The starting design is an 89-residue, three-helix minibinder set against a bacterial DUF5666 domain-containing protein. Its second and third helices lie across the target's strands and loops, while its first meets the target's N-terminal stretch. Nothing here is measured: all structures and effects on binding are computed predictions.

Target sequence: MTRRLTISAAFALLLLGAPGMSAHDEFRIIGTIAKRQESQLDVKTKEGKTISIALNKETFISRDKKKVAIAELRIGRSVVVDALGDSIDELVALEVRLVPSLAAAPAK

Starting binder sequence: SEEEQEELEREVREFGEELIREFRALRREVRRAPRIPRRALLALLDIITALVRLFQELWDEADVDDSEFHRAVLRAYFRLQRAIRKRLR

Modelled complex:
Amino acid sequence: MTRRLTISAAFALLLLGAPGMSAHDEFRIIGTIAKRQESQLDVKTKEGKTISIALNKETFISRDKKKVAIAELRIGRSVVVDALGDSIDELVALEVRLVPSLAAAPAK
Amino acid sequence: SEEEQEELEREVREFGEELIREFRALRREVRRAPRIPRRALLALLDIITALVRLFQELWDEADVDDSEFHRAVLRAYFRLQRAIRKRLR
Repeated sequence: MTRRLTISAAFALLLLGAPGMSAHDEFRIIGTIAKRQESQLDVKTKEGKTISIALNKETFISRDKKKVAIAELRIGRSVVVDALGDSIDELVALEVRLVPSLAAAPAK
Repeated sequence: SEEEQEELEREVREFGEELIREFRALRREVRRAPRIPRRALLALLDIITALVRLFQELWDEADVDDSEFHRAVLRAYFRLQRAIRKRLR
């Protein structure tokens, strides 16, 4: 496969130099789905805070490392969300993992 | 078709690695460039979206068991997408 030519052509279409700063912009949100809209997921954390995270078509939604449909993101489900943004107020999900509810884990 | 599946997985990994490198380089250039035409930014959004969707289709087909790698590709894509969208505002 020679997809490198396509990527290089995209690069060639764009660029002139500019000043830039790398920012640490990755957030992990763990909690329970509190609200779900067509392109937004609200997750309530253990601390009781609800965090709003945008969903894109490219967001990878999974259970047990396998892709699942966005319909699986139902209110009450436990998730781990890896998101990007400039702050907690500007998050877009890159991955949403459905995980078992920890409240149901057996005692030792 | 074990041999065909292994070849597909290898190709998907090579493709994803190239995407990570190119998306990171493009992000640096999008952030660095003093001026980028709006048409070029919009075209780049379309191109990188098509590339990541192709990667995800191939990922699904190859049934690769490496979610950390998939996340790394998506991380590079979303970071570039955000940088482009900031320049479009």

On helix 3, binder F78 rests against target L84, V92 and L94, and a row of basic side chains pairs with target carboxylates. On helix 2, binder R53 and Q56 meet target E58. Each variant is made from, and compared with, the incumbent, the best design so far.

The first variant combines R53A and R75N, and is predicted to hurt binding. In the incumbent, binder R53 forms a salt bridge with target E58, while binder R75 pairs with target E26 and lies against target L94. The shorter, neutral replacements can form neither ion pair, a plausible cause, although the variant has no reliable pose to inspect.

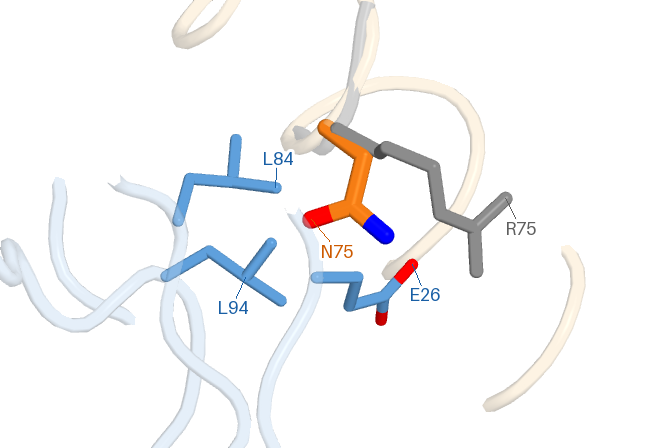
R75N overlaid on the earlier pose near target E26, L84 and L94, with the old side chain gray, the new one orange and target residues blue. Only one of the repeated predictions is pictured each time, with dashes for its possible hydrogen bonds; the text follows the consensus of the predictions, so the two can differ.

There is reason to expect that L26Y with F78A makes binding weaker. Binder L26, on helix 1, contacts target F11 and L15, and binder F78 spans target N56, E58 and the adjacent hydrophobic patch. Alanine would leave much of that patch uncovered, but the new placement is uncertain and the two changes cannot be separated.

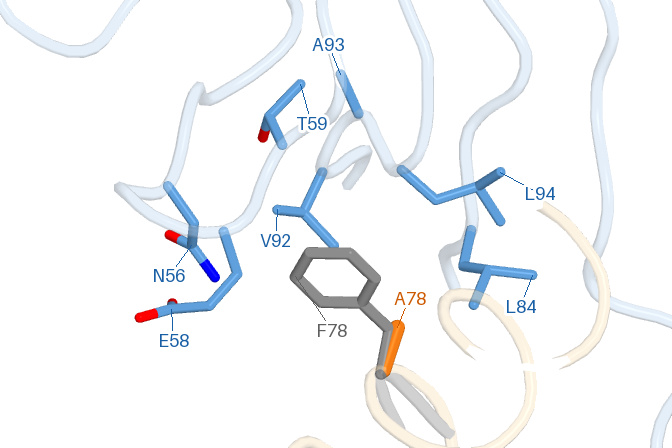
F78A overlaid on the earlier pose, with target N56, E58, L84, V92 and L94.

The S67T variant shows better predicted binding. Near the start of helix 3, serine only grazes target K65, whereas threonine rests against both K65 and target F60, probably helped by its extra methyl group. The binder also shifts, giving up the salt bridge from its E18 to target R4 and the contact from its L74 to target F60. S67T is carried forward.

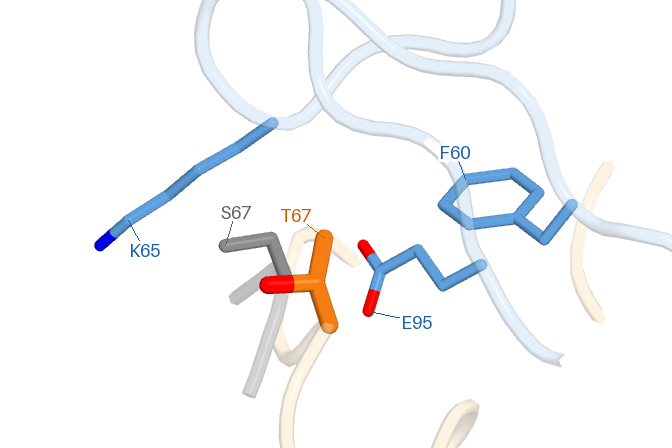
S67T beside target F60, K65 and E95.

For R39G with D65T, the predicted effect on binding is favorable. Binder position 39, on helix 2, has no lasting target contact in either form, and loop position 65 only brushes target K65 and K66 before and after. The contacts do not explain the gain. Both changes join the incumbent.

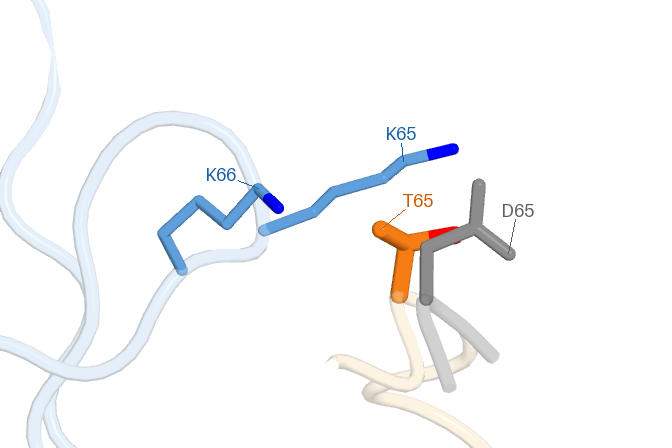
D65T beside target K65 and K66.

Next come P34G, H70R, L74A and K86R, which together are predicted to hurt binding severely. Binder P34 lies in a loop without steady target contact. On helix 3, H70 touches target F60, L74 touches target L94, and K86 pairs with target D86. No dependable pose emerges. Lost hydrophobic bulk at 74 and a long, charged side chain at 70 could both contribute, but neither is isolated.

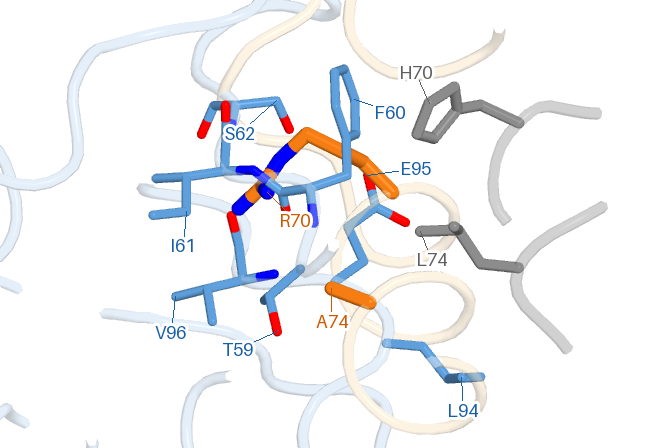
H70R and L74A overlaid on the earlier pose, with target F60, L94 and their neighbors.

Q56I can be expected to make binding weaker. On helix 2, the glutamine lies against target E58 and hydrogen-bonds to its backbone. Isoleucine has no amide and only skims target E58 and K67. The pose moves, separating binder R71 from its packing against target D82, and binder L74 from target L94. A branched, nonpolar side chain appears to fit this loop poorly.

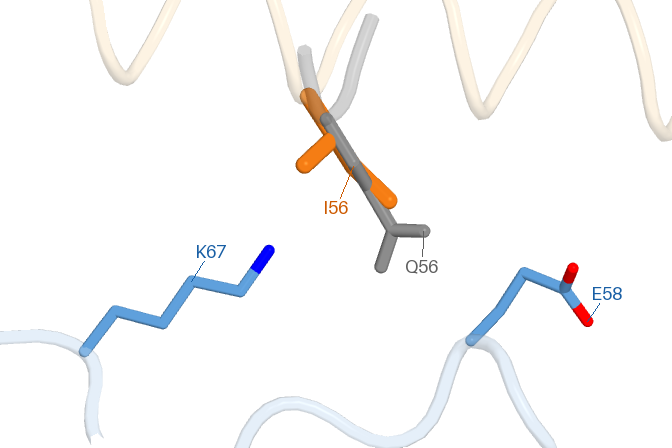
Q56I beside target E58 and K67.

The variant with R31M, R35H, W59Y and D60V shows better modelled binding. Binder positions 31 and 35 make no persistent contact before or after. On helix 2, tyrosine preserves the aromatic contact that tryptophan makes with target F60, and valine settles against target K67, which the incumbent's aspartate hardly reaches. That packing may contribute, although binder T67 loses touch with target F60 and no single change can be credited. All four are kept.

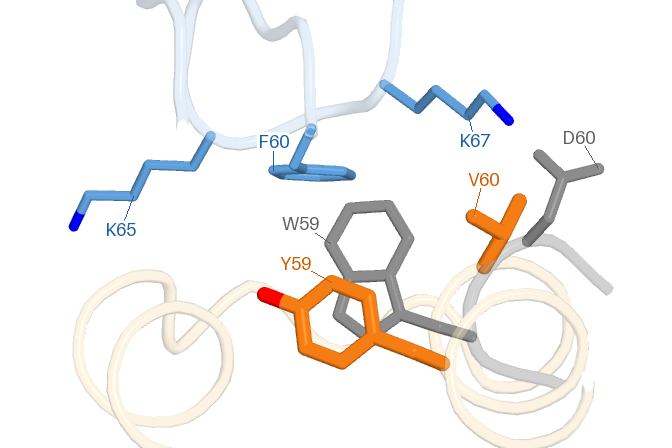
W59Y and D60V beside target F60, K65 and K67.

For H70N with R82L, the computed effect on binding is about neutral. On helix 3, N70 largely withdraws from target F60, and position 82 trades a salt bridge with target D25 for nonpolar contact with target V92. Binder Q56 loses its backbone hydrogen bond, but it and binder L74 now reach target F60, and binder T49 reaches target E58. Gains and losses may cancel, and the incumbent stays.

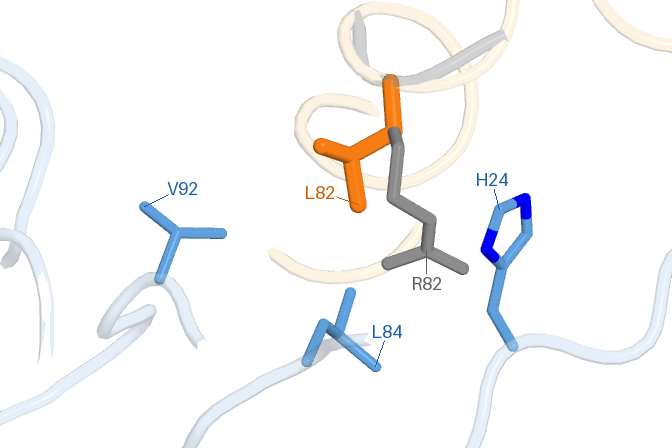
R82L near target H24, L84 and V92, with the old binder overlaid on the new pose.

The next variant, Q56R with R79S, is predicted to hurt binding greatly. It replaces the amide that bonds to the backbone of target E58 and removes a helix 3 salt bridge with target D25. An arginine at binder position 56 might also be repelled by target K57 and K67, though the complex is too uncertain to show this.

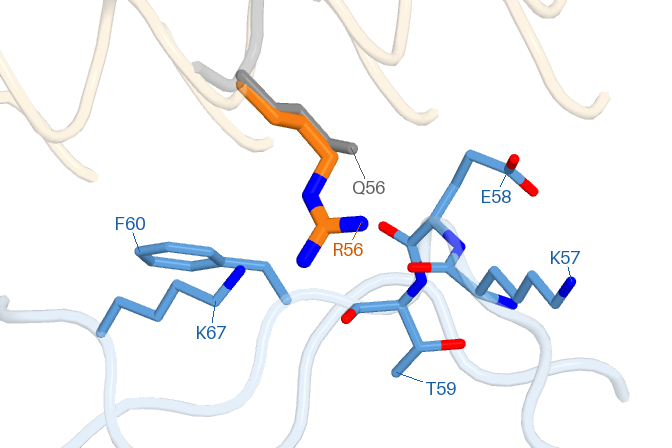
Q56R overlaid on the earlier pose, with target K57, E58, F60 and K67.

There is reason to expect that R53K with L74Y makes binding much weaker. Lysine retains the charge with which binder R53 pairs with target E58, whereas tyrosine puts a large ring and a hydroxyl where binder L74 meets target L94. Crowding there is a reasonable inference, but no trustworthy pose confirms it or clears the lysine.

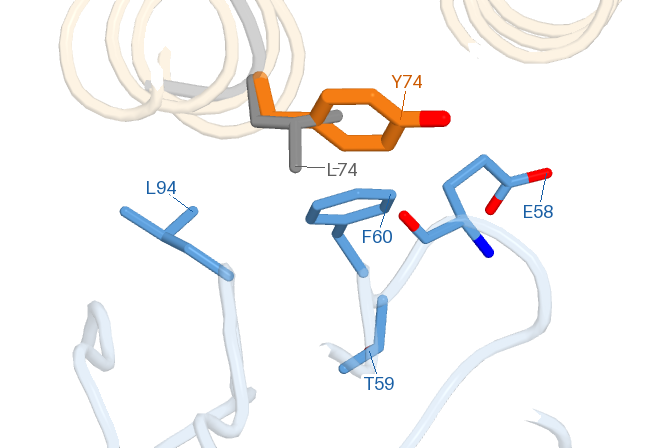
L74Y overlaid on the earlier pose, with target E58, T59, F60 and L94.

The variant with R53N and R75K shows poorer predicted binding. Binder K75 keeps the salt bridge with target E26 and adds contact with target L94, and binder V60 gains target F60. Binder N53, however, scarcely reaches target E58, losing both the packing and the ion pair of arginine. The contacts suggest that the shortened side chain at 53 is the likelier cost.

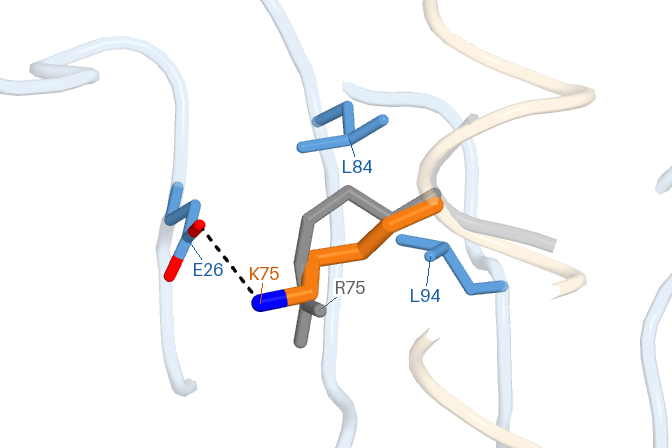
R75K beside target E26, L84 and L94.

For E57A with H70N, the predicted effect on binding is favorable. Binder position 57, on helix 2, has no stable contact either way. As before, binder N70 draws back from target F60 while binder Q56 and L74 close onto it, and Q56 gives up its backbone hydrogen bond. Binder R75 also packs against target E26. The smaller asparagine may let its neighbors settle, this time with binder R82 intact. Both changes are retained.

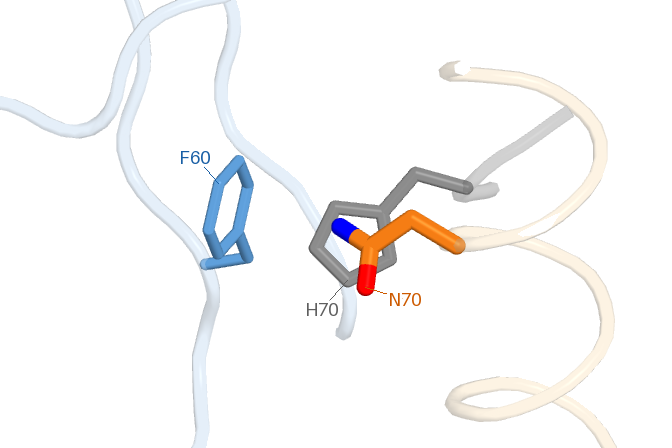
H70N beside target F60.

R71Y and Q81P, taken together, are predicted to hurt binding sharply. Binder R71 bridges target D82 and E95 despite the nearby positive charges of target R28 and R97, and tyrosine cannot replace those ion pairs. Binder Q81 only grazes target N56 and E58, but proline there could distort helix 3. Either change could explain why the variant finds no convincing placement.

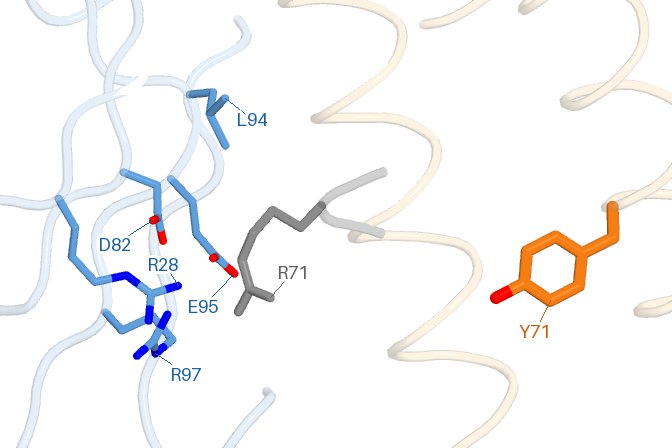
R71Y overlaid on the earlier pose, with target R28, D82, L94, E95 and R97.

D63E with R75Q can be expected to make binding far weaker. Binder D63, in the loop before helix 3, pairs with target K66, and glutamate keeps that charge on a longer arm. Glutamine at binder position 75 removes the charge facing target E26. The latter seems more disruptive, although the new contacts cannot be modelled reliably.

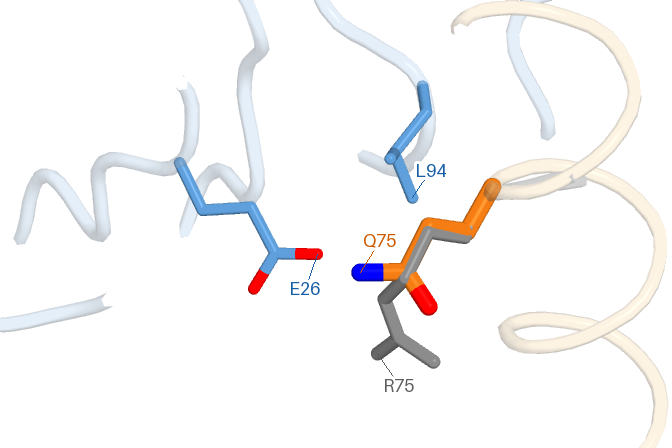
R75Q overlaid on the earlier pose, with target E26 and L94.

The variant with F78D and R82S shows much poorer predicted binding. Aspartate replaces the ring covering target V92 and L94 with a charge that is costly to bury and would lie near target E58. Serine cannot reproduce the salt bridges from binder R82 to target D25 and D86. Both look chemically mismatched, though the bound arrangement is unresolved.

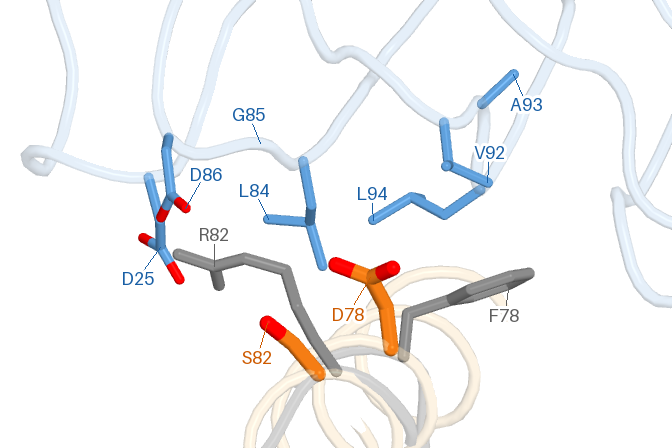
F78D and R82S overlaid on the earlier pose, with target D25, L84, D86, V92 and L94.

For L42E with R53M, the computed effect on binding is favorable. Binder position 42, on helix 2, makes no steady contact in either form. Methionine at 53 gives up the salt bridge but still lies against target E58. The pose shifts, binder Q56 regains its hydrogen bond to that residue's backbone, and binder Q81 gains one to the same glutamate. Packing at 53 may therefore matter more than charge. Both changes enter the incumbent.

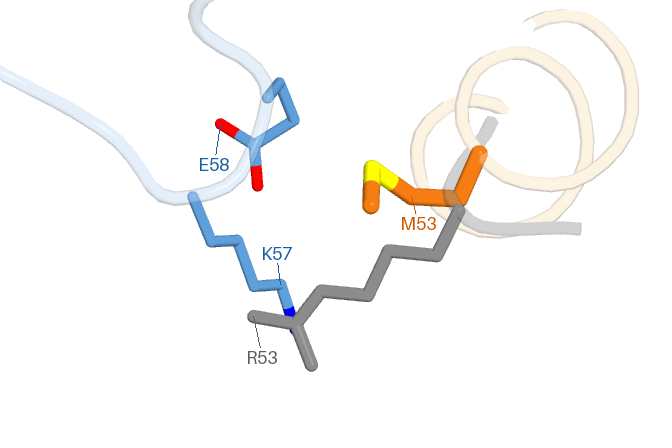
R53M beside target K57 and E58.

Next is V12A with R82L, which is predicted to hurt binding greatly. Binder position 12, on helix 1, has no regular target contact before or after. Leucine at 82 loses the salt bridges with target D25 and D86 and only brushes target G85. The binder moves, and its Q56 and Q81 lose their hydrogen bonds to target E58. The lost ion pairs probably matter, but R82L is tolerated earlier alongside H70N, so the changed background or an effect of V12A on the fold may also count.

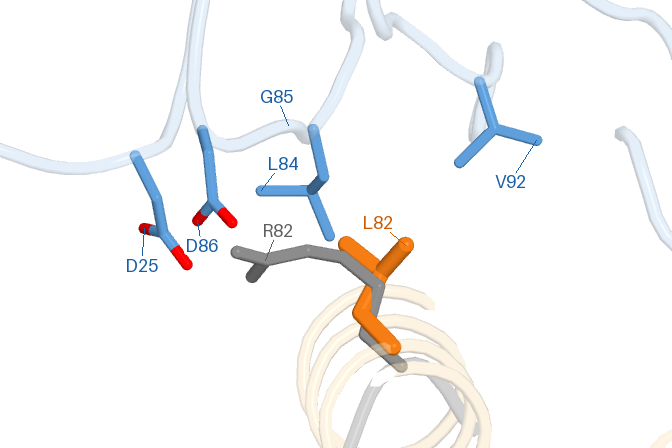
R82L beside target D25, L84, G85, D86 and V92.

There is reason to expect that Q56L with V64P makes binding much weaker. Binder Q56 touches target F60 and bonds to the backbone of target E58, a polar interaction that leucine's side chain cannot make. Binder V64 has no lasting target contact, but proline could reshape its loop. Without a credible pose, both explanations remain inferences.

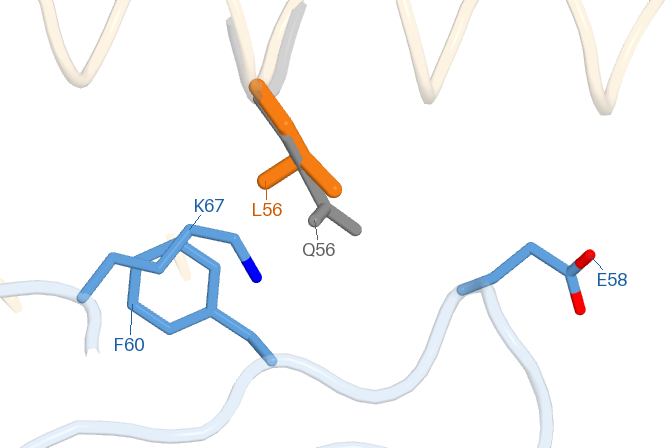
Q56L overlaid on the earlier pose, with target E58, F60 and K67.

The best design overall carries R31M, R35H, R39G, L42E, R53M, E57A, W59Y, D60V, D65T, S67T and H70N. It is predicted to bind far better than the starting design, and its interface is modelled with confidence.

Final binder sequence: SEEEQEELEREVREFGEELIREFRALRREVMRAPHIPRGALEALLDIITALVMLFQALYVEADVTDTEFNRAVLRAYFRLQRAIRKRLR

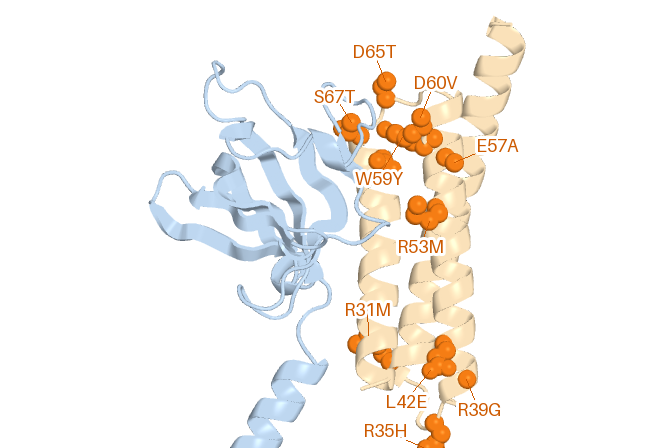
The final complex, with the target pale blue, the binder pale orange and side chains that differ from the start shown as orange spheres.

The predictions favor a hydrophobic center bordered by matched charges. Binder F78 supplies an aromatic ring over target V92 and L94, and binder L74 a medium-sized aliphatic side chain against target F60 and L94. Around them, helix 3 favors long basic residues: R71 for target D82 and E95, R75 for target E26, R79 for target D25 and E26, R82 for target D25 and D86, and K86 for target D86. Binder D63 provides an acid for target K66.

Near target E58, the predictions favor hydrogen-bonding glutamines at binder positions 56 and 81 and a side chain at 53 long enough to pack, such as methionine. Binder Y59, V60 and T67 add uncharged packing against target F60, K67 and K65, and a small polar residue suits binder position 70. Only S67T and Q56I are tested alone, so the other preferences rest on combined changes and modelled contacts. With that limit, the predictions argue against replacing binder Q56, removing the positive charges of helix 3, shrinking or charging position 78, making position 74 much smaller or larger, and placing proline in the contact helix.